# Mutating an antibody against a DUF3240 protein

A loop tryptophan, flanked by hydrophobic residues and an acidic helix, marks this site on a DUF3240 domain-containing protein from Betaproteobacteria.

Target: MSDINHTQLTLILPMALEEAVLDTLLEHPEWVSGFTSMEVSGHGQSQTCDTAAEKVRGRARRVRIDTVMQHADAVQLLALLKSIWPHPEVAYWMTDVQEFGRFV

Starting antibody Fv: VH: QVQLVQSGAEVKKPGSSVKVSCKSSGGDIYDYSISWVRQAPGQGLDWMGGIMLFFDITAYAQKFQGRVTISADIFSNTAYMELNSLTSEDTAVYFCARGFKPGYPWDVDVWGQGTTVTVSS VL: QSALTQPPAVSGTPGQRVTISCSGSDSNTKIFYLNWYQQFPGTAPKLLIYSYSKRPSVVPDRFSGSKSGTSASLAISGLQSEDEAEYYCAAFVVESRTYVFGGGTQLTVL

In silico complex, binder last:
């Protein structure tokens, strides 16, 4: 029960947002102690163009960011990120974490 | 080597409107924010508003809300700013500018040459 | 009336280090991606520093930026006569999702 308040926050975002979002995470070490990021290929709804301009250009690649943090901190981080980028192409989910730790 | 080329100088009467164009070459305006910034003679920089096509966002400074319309045409790679109900206090140089890095809200880096708008009777 | 406050003027002598401050008027502002711009008379502004402290590769490393709380600073070391210009800070305003420039600081090189 030691990690009952921890969550894994996963973000999926367009490649264009990567640097700015990572900067925001790095500015909040009180919420985010670490994260991993990886380039992913988005399929389906995240690649459908909402404008004629997107259909002409095709799809953009995506970044997945995973971080384990206190649930209350994740709620605050999400509120901040949504206020900066209120865009439907940014997706997230939270998963309960039963245990999180370092070997040392 | 991105360039932003703006439409030419305009002389306007009070109460009229002006529409300034900003054509981008060497970069796709879809991928970057486009801001409109004005500078009255001897004054500082005044952000009017901007458009981020990638995020489908348009925003306006409170001071210009209701008088300014910002739009873009991705196929001609051109952004537009229209300012209505002009007064002599709108006499200024109007710049379009593109963000330095995609994704930073309203950052500006590459600037157009500026468009002088003179409002006089 | 800007949400960002800068001193109207600073001065220095060649070789000196000078600092220009920029402070927010609202301590509840959540995030500023604060930038610094240089403007010579009759020209468009030029980006010097973005996101508080990041420097584009074309900008000399004697320009640096830093953040402390709600305040930011531009430092110019090894001051040169060609640094005489107007300097603006600018930032994203989270509550309104808008952008704002500071009032500008005239740097005079004596």
């Amino acid at each position: 029960m030691s990690d009952i308040n921890h969550t894994q926050l996963t973000l999926i975002l367009p490649m264009a947002l990567e640097e700015a979002v990572l900067d925001t995470l790095l500015e909040h070490p009180e919420w985010v102690s670490g994260f991993t990021s990886m380039e992913v290929s988005g399929h389906g709804q995240s690649q459908t163009c909402d404008t004629a301009a997107e259909k002409v250009r095709g799809r953009a690649r995506r970044v997945r960011i995973d971080t384990v943090m206190q649930h209350a901190d994740a709620v605050q981080l999400l509120a901040l990120l949504k206020s900066i980028w209120p865009h439907p192409e940014v997706a997230y989910w939270m998963t309960d974490v039963q245990e999180f730790g370092r070997f040392v | 080597q991105v360039q932003l080329v703006q439409s030419g100088a305009e002389v306007k009467k009070p109460g009229s409107s002006v529409k300034v164009s900003c054509k981008s070459s060497g970069g796709d305006i879809y991928d970057y924010s486009i801001s409109w910034v004005r500078q009255a003679p001897g004054q500082g920089l005044d952000w009017m508003g901007g458009i981020m096509l990638f995020f489908d966002i348009t925003a306006y400074a409170q001071k210009f809300q209701g008088r300014v319309t910002i739009s873009a045409d991705i196929f001609s790679n051109t952004a537009y700013m229209e300012l209505n109900s002009l007064t002599s206090e709108d006499t200024a140089v109007y710049f379009c500018a593109r963000g330095f890095k995609p994704g930073y809200p309203w950052d500006v880096d590459v600037w157009g040459q500026g468009t002088t708008v003179t409002v006089s009777s | 009336q800007s949400a960002l406050t800068q001193p109207p003027a600073v001065s220095g002598t060649p070789g000196q280090r000078v600092t220009i401050s920029c402070s927010g008027s609202d301590s509840n502002t959540k995030i500023f991606y604060l930038n610094w711009y240089q403007q010579f008379p009759g020209t468009a502004p030029k980006l010097l520093i973005y996101s508080y402290s990041k420097r584009p590769s074309v900008v000399p490393d004697r320009f640096s930026g830093s953040k402390s709380g709600t305040s930011a600073s531009l430092a110019i070391s090894g001051l040169q006569s060609e640094d005489e210009a107007e300097y603006y800070c600018a930032a994203f305003v989270v509550e309104s999702r808008t952008y704002v420039f500071g009032g500008g600081t005239q740097l005079t090189v004596l």

All structures, and every verdict on whether binding rises, falls or holds, are computed rather than measured. H: and L: mark the antibody's heavy and light chains, each numbered sequentially; target residues have no prefix. Each mutant is made from and compared with the running best, initially the starting Fv. Mutations carry forward only where stated.

## H:Phe54 to Met, H:Tyr104 to Asn

H:Phe54 in CDR-H2 touches Pro14. H:Tyr104 in CDR-H3 rests against Glu19 and Ala20 and hydrogen-bonds to Asp23. Do these mutations raise predicted binding?

Result: They don't; they lower it sharply. No reliable pose emerges, so contacts cannot explain the loss.

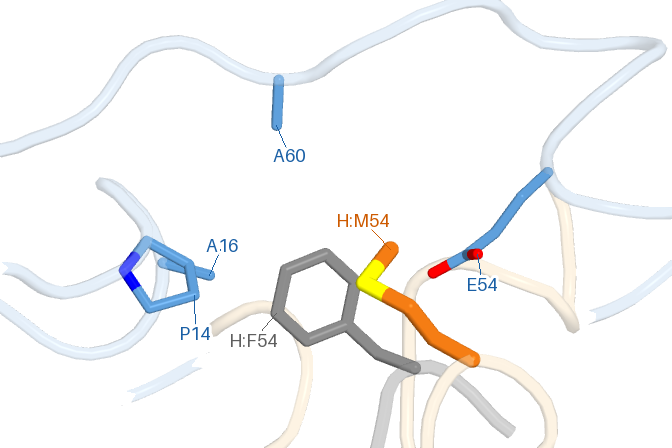
H:Phe54 (gray) to Met (orange), overlaid on the earlier pose near target Pro14 and Ala16 (blue). Only one of the repeated predictions is pictured each time, with dashes for its possible hydrogen bonds; the text goes by what most predictions agree on, which may be fewer bonds.

## H:Tyr104 to Trp, L:Arg97 to Ser

H:Tyr104 lies against the acidic helix, while L:Arg97 in CDR-L3 meets Pro86 and hydrogen-bonds to Ser83's backbone. Which way does modelled affinity move?

Result: Steeply downward. The pose is again uncertain, and neither mutation can be blamed alone.

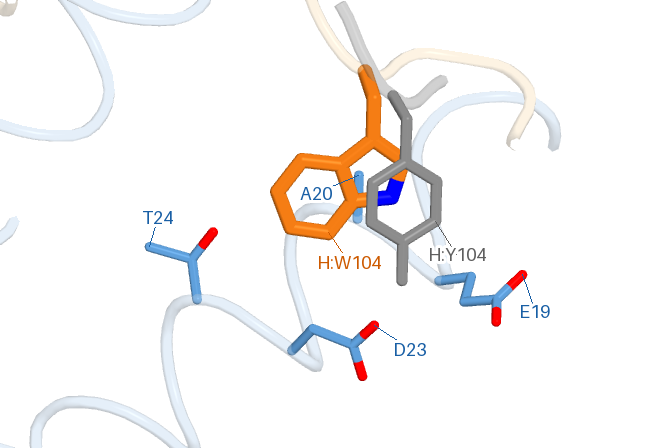
H:Tyr104 to Trp, beside Glu19, Ala20, Asp23 and Thr24.

## H:Tyr104 to Ser

What is the expected outcome of changing only this tyrosine, which contacts Glu19, Ala20 and Asp23?

Result: Probably diminished binding. Serine only grazes Ala20, and its hydroxyl apparently cannot reach Asp23.

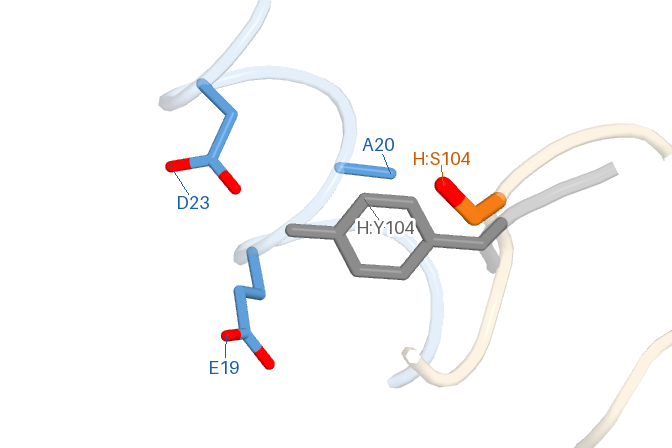
H:Tyr104 to Ser, beside Glu19, Ala20 and Asp23.

## H:Tyr104 to Val

Does replacing the same helix-facing ring with a branched hydrophobic group raise predicted binding?

Result: It doesn't; it lowers it. Valine keeps the Ala20 contact but misses Glu19 and Asp23, suggesting that hydrophobicity alone is insufficient.

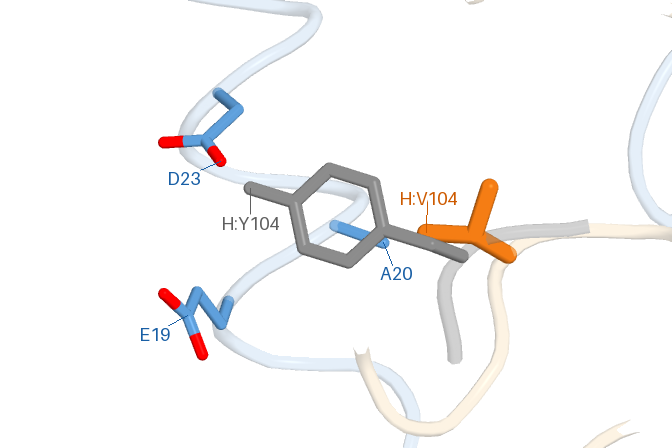
H:Tyr104 to Val, beside Glu19, Ala20 and Asp23.

## H:Tyr30 to Leu, H:Tyr104 to Phe

H:Tyr30 in CDR-H1 touches Ala53, Glu54 and Arg57; H:Tyr104 offers Asp23 its hydroxyl. Where does computed affinity go?

Result: Downward. The pose shifts, leucine loses Glu54, and phenylalanine retains only Ala20. The missing H:Tyr104 hydroxyl may matter, but its effect is not isolated.

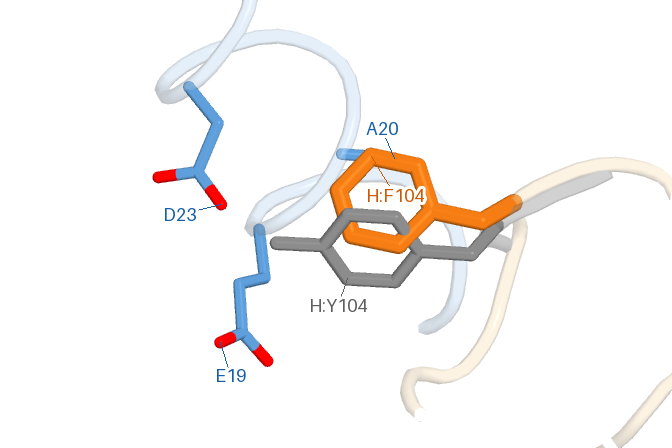
H:Tyr104 to Phe, beside Glu19, Ala20 and Asp23.

## L:Phe32 to Tyr

L:Phe32 in CDR-L1 has no lasting contact with the target. What outcome is expected from adding a hydroxyl?

Result: Probably improved binding, and this mutant becomes the running best. Tyrosine hydrogen-bonds to His28 and nestles against it and Leu80, so the hydroxyl plausibly anchors the ring. Elsewhere, L:Tyr50 gains a hydrogen bond to Glu19, while L:Tyr33 loses one to Ala20's backbone.

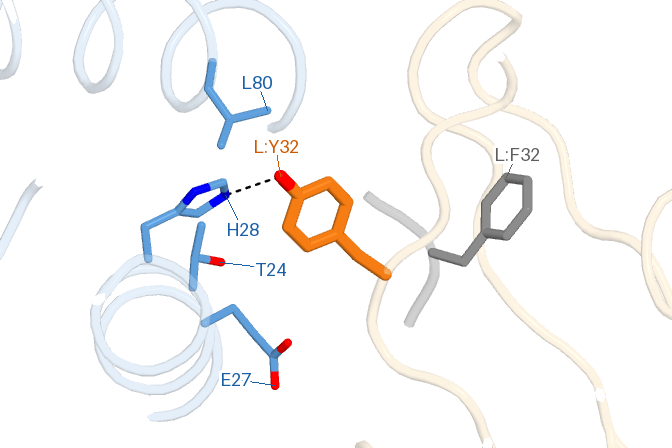
L:Phe32 to Tyr, near His28 and Leu80.

## H:Pro102 to Lys, H:Trp106 to Tyr

In CDR-H3, H:Pro102 touches Ala16 and H:Trp106 makes no stable target contact. Does this pair raise predicted binding?

Result: It doesn't; binding is flat. Lysine still touches Ala16 and tyrosine remains unengaged, which may explain the tie.

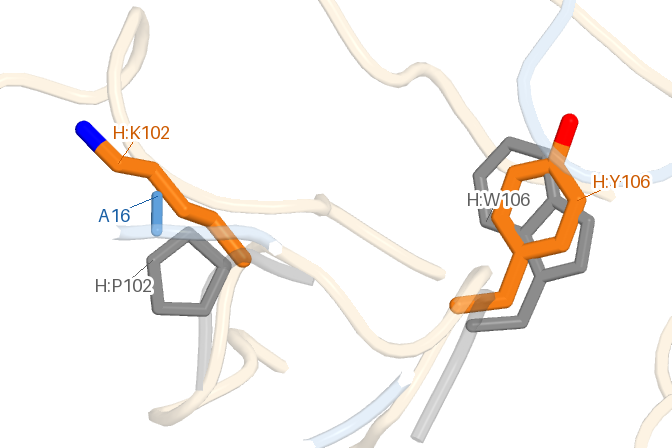
H:Pro102 to Lys and H:Trp106 to Tyr, with Ala16.

## L:Tyr33 to Ile, L:Tyr50 to Arg

L:Tyr33 in CDR-L1 touches Ala20 and Trp85 and hydrogen-bonds to Thr24. Framework residue L:Tyr50 leans on Glu19 and hydrogen-bonds to it. Which way does modelled affinity move?

Result: Far downward. The pose shifts, isoleucine disengages, and arginine merely brushes Asp23. Added positive charge seemingly cannot replace the tyrosines' combined packing and hydrogen bonding.

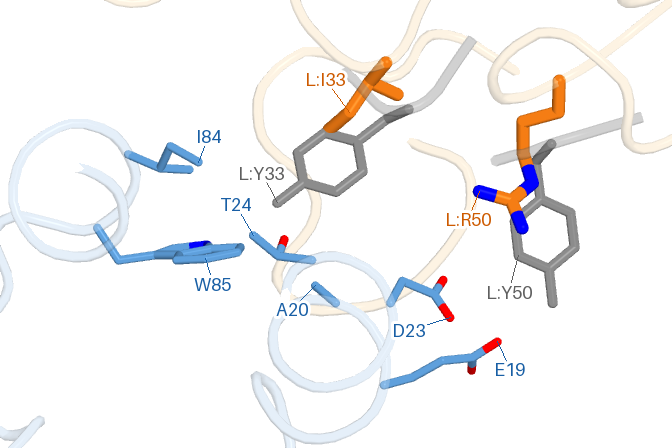
L:Tyr33 to Ile and L:Tyr50 to Arg, with Glu19, Asp23, Thr24 and Trp85.

## H:Phe55 to Leu, L:Val94 to Leu

H:Phe55 in CDR-H2 contacts Leu17, Trp85 and His87; L:Val94 in CDR-L3 touches Leu80. What is the expected outcome?

Result: Probably improved binding, and both mutations join the running best. H:Leu55 keeps only His87, but L:Leu94 spans Leu80 and Ile84, and L:Tyr33 also reaches Ile84. Better coverage of this hydrophobic patch may be responsible, though neither mutation is tested alone.

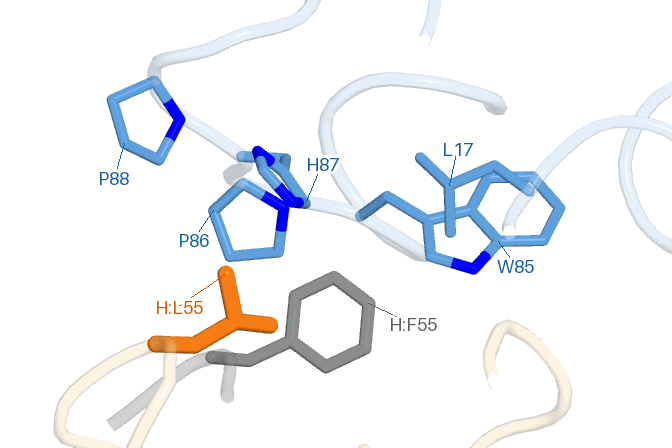
H:Phe55 to Leu, near Leu17, Trp85 and His87.

## H:Tyr104 to Ala

H:Tyr104 still contacts Glu19, Ala20 and Asp23. Does trimming it to a methyl group raise predicted binding?

Result: It doesn't; it lowers it greatly. Alanine scarcely reaches Ala20, and H:Lys101 and L:Tyr50 lose their bonds to Glu19. The ring may help organize neighboring contacts.

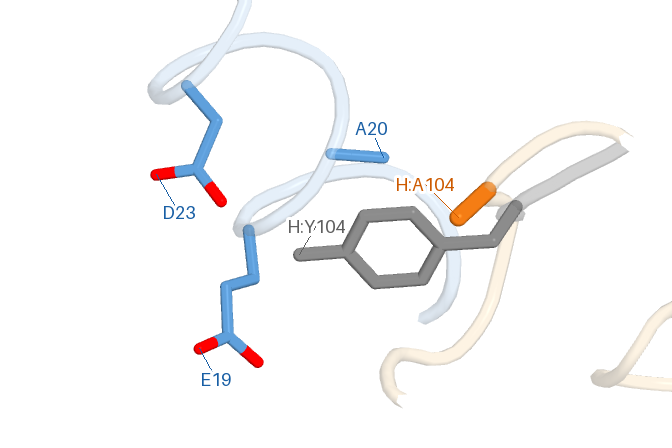
H:Tyr104 to Ala, beside Glu19, Ala20 and Asp23.

## H:Tyr104 to His

Where does computed affinity go when a smaller polar ring takes tyrosine's place against the helix?

Result: Sharply downward. Histidine preserves the Ala20 contact and the Asp23 hydrogen bond but no longer lies against Glu19. That packing may matter, although the contacts hardly explain so large a drop.

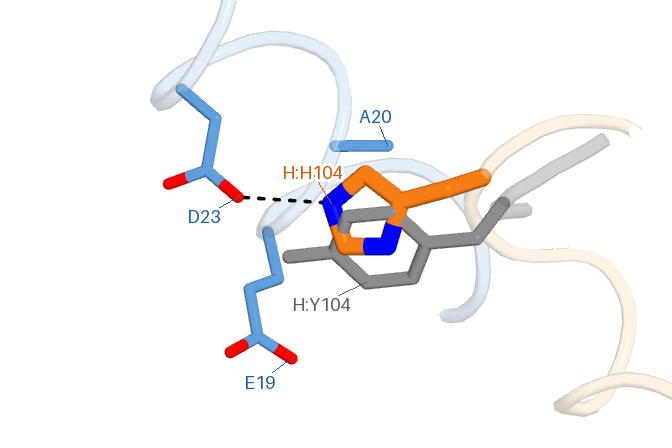
H:Tyr104 to His, beside Glu19, Ala20 and Asp23.

## H:Asp31 to Tyr, H:Trp106 to Tyr

Neither H:Asp31 in CDR-H1 nor H:Trp106 consistently touches the target in the running best. What outcome is expected?

Result: Probably unchanged binding. H:Tyr31 reaches Pro14, Ala16 and Leu17, while H:Tyr106 stays unengaged. L:Tyr33 and L:Phe92 both lose Ile84, perhaps cancelling the gain.

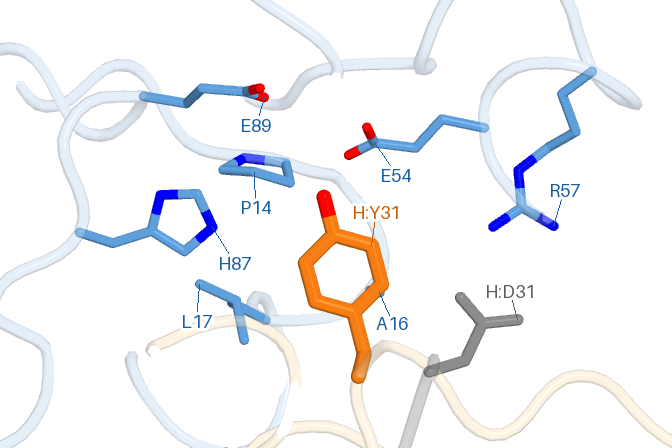
H:Asp31 to Tyr near Pro14, Ala16 and Leu17, with the earlier binder overlaid on the new pose.

## L:Lys30 to Ser

L:Lys30 in CDR-L1 has no regular partner on the target. Does serine raise predicted binding?

Result: It doesn't; binding is flat. Serine finds no partner either, so the position likely contributes little.

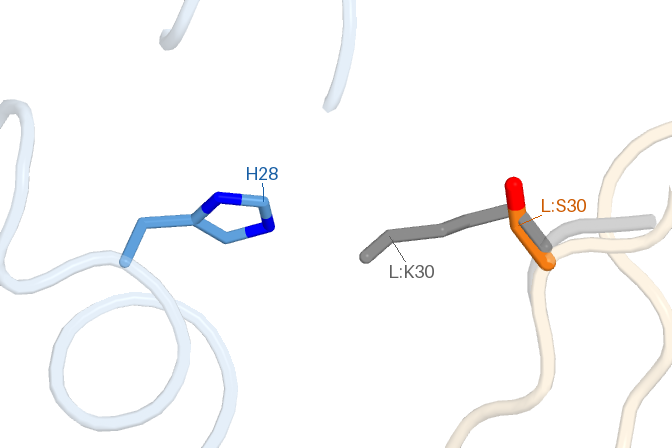
L:Lys30 to Ser, with His28.

## H:Ile57 to Thr, H:Lys101 to Arg

H:Ile57 in CDR-H2 rests on Pro86, and H:Lys101 in CDR-H3 forms a salt bridge with Glu19. Which way does modelled affinity move?

Result: Downward. Threonine lets go of Pro86, and arginine, despite keeping the charge, only skims Glu19 and Asp23. Either loss could be responsible.

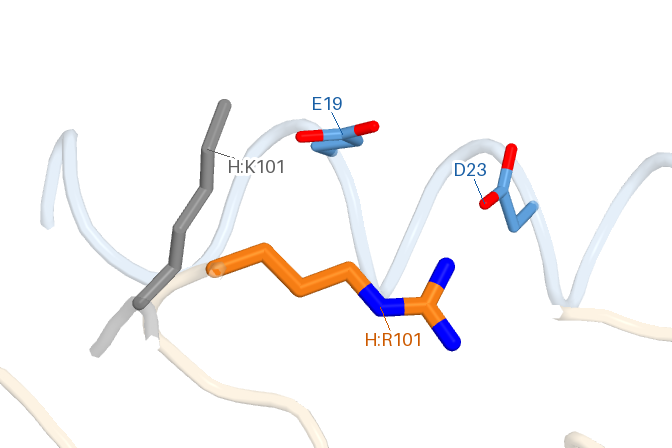
H:Lys101 to Arg, beside Glu19 and Asp23.

## H:Lys101 to Arg, L:Phe92 to Leu

H:Lys101 pairs with Glu19, while L:Phe92 in CDR-L3 sits against Ile84. What is the expected outcome?

Result: Probably much diminished binding. Arginine again misses the salt bridge, leucine loses Ile84, and L:Tyr33 leaves Ile84 and Trp85. Disturbing charged and hydrophobic contacts together may explain the size of the loss.

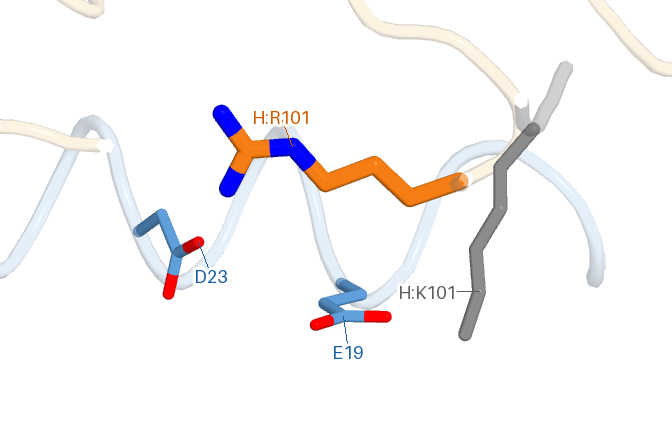
H:Lys101 to Arg, with Glu19 and Asp23.

## H:Pro102 to Gly, L:Ser51 to Arg

H:Pro102 touches Ala16, and L:Ser51 in CDR-L2 hydrogen-bonds to Asp23. Do these mutations raise predicted binding?

Result: They don't; they lower it steeply. Glycine makes backbone hydrogen bonds with Ala16 and Ala20, and arginine forms salt bridges with Asp23 and Glu27. However, H:Lys101 loses its Glu19 bridge, H:Gly103 its backbone bond to Trp85, and H:Ile57 its Pro86 contact. A looser loop or a bulky arginine may displace more valuable interactions.

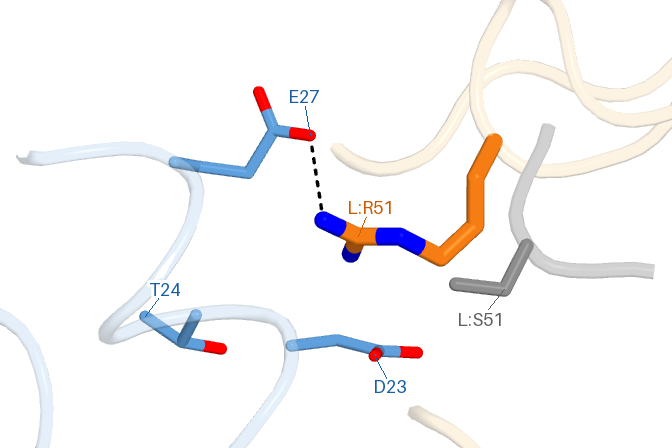
L:Ser51 to Arg, beside Asp23, Thr24 and Glu27.

## H:Tyr30 to Arg, L:Tyr32 to Leu

H:Tyr30 touches Ala53; L:Tyr32 hydrogen-bonds to His28 and meets Leu80. Where does computed affinity go?

Result: Downward. Arginine lands near the similarly charged Lys55, and leucine trades His28 and Leu80 for Ile84. Repulsion and the lost hydrogen bond could both contribute.

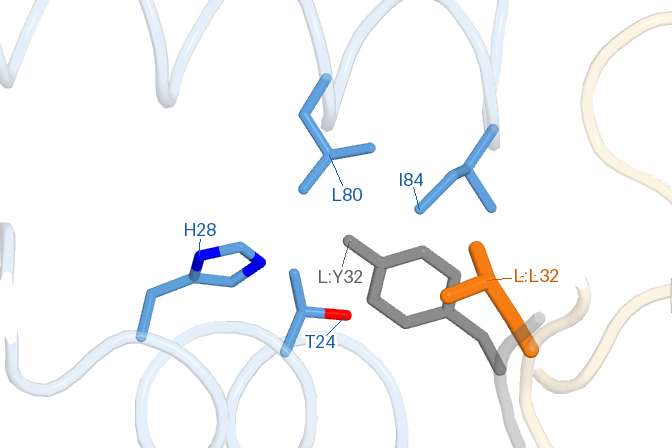
L:Tyr32 to Leu, near His28, Leu80 and Ile84.

## The overall best design

Final sequence: VH: QVQLVQSGAEVKKPGSSVKVSCKSSGGDIYDYSISWVRQAPGQGLDWMGGIMLFLDITAYAQKFQGRVTISADIFSNTAYMELNSLTSEDTAVYFCARGFKPGYPWDVDVWGQGTTVTVSS VL: QSALTQPPAVSGTPGQRVTISCSGSDSNTKIYYLNWYQQFPGTAPKLLIYSYSKRPSVVPDRFSGSKSGTSASLAISGLQSEDEAEYYCAAFVLESRTYVFGGGTQLTVL

This design carries L:Phe32 to Tyr, H:Phe55 to Leu and L:Val94 to Leu. Its predicted binding is far better than the starting Fv's, with moderate confidence in the modelled interface.

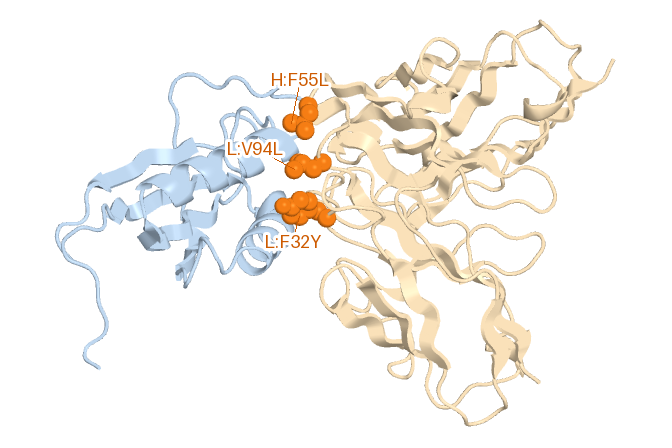
The final complex, with the target pale blue, the binder pale orange and the mutated side chains as orange spheres.

## What does this target want from a binder?

Along the acidic helix, the predictions favor tyrosines that both pack and hydrogen-bond: H:Tyr104 across Glu19, Ala20 and Asp23, L:Tyr50 at Glu19, L:Tyr33 between Thr24 and Trp85, and L:Tyr32 at neighboring His28. H:Lys101, L:Lys54 and L:Lys67 supply salt bridges, and small L:Ser51 bonds to Asp23.

Around Leu80 and Ile84, they favor hydrophobic cover from L:Leu94, L:Phe92 and H:Pro105. The adjacent loop is held by H:Gly103 at Trp85, H:Ile57 at Pro86 and H:Leu55 at His87. Single mutations support only H:Tyr104 and L:Tyr32; the other preferences rest on paired mutations or contacts.

The predictions argue against replacing H:Tyr104, stripping hydroxyls from bonded tyrosines, placing positive charge near Lys55, or assuming that arginine suits any acidic surface. They favor adding contacts while keeping the central ones intact.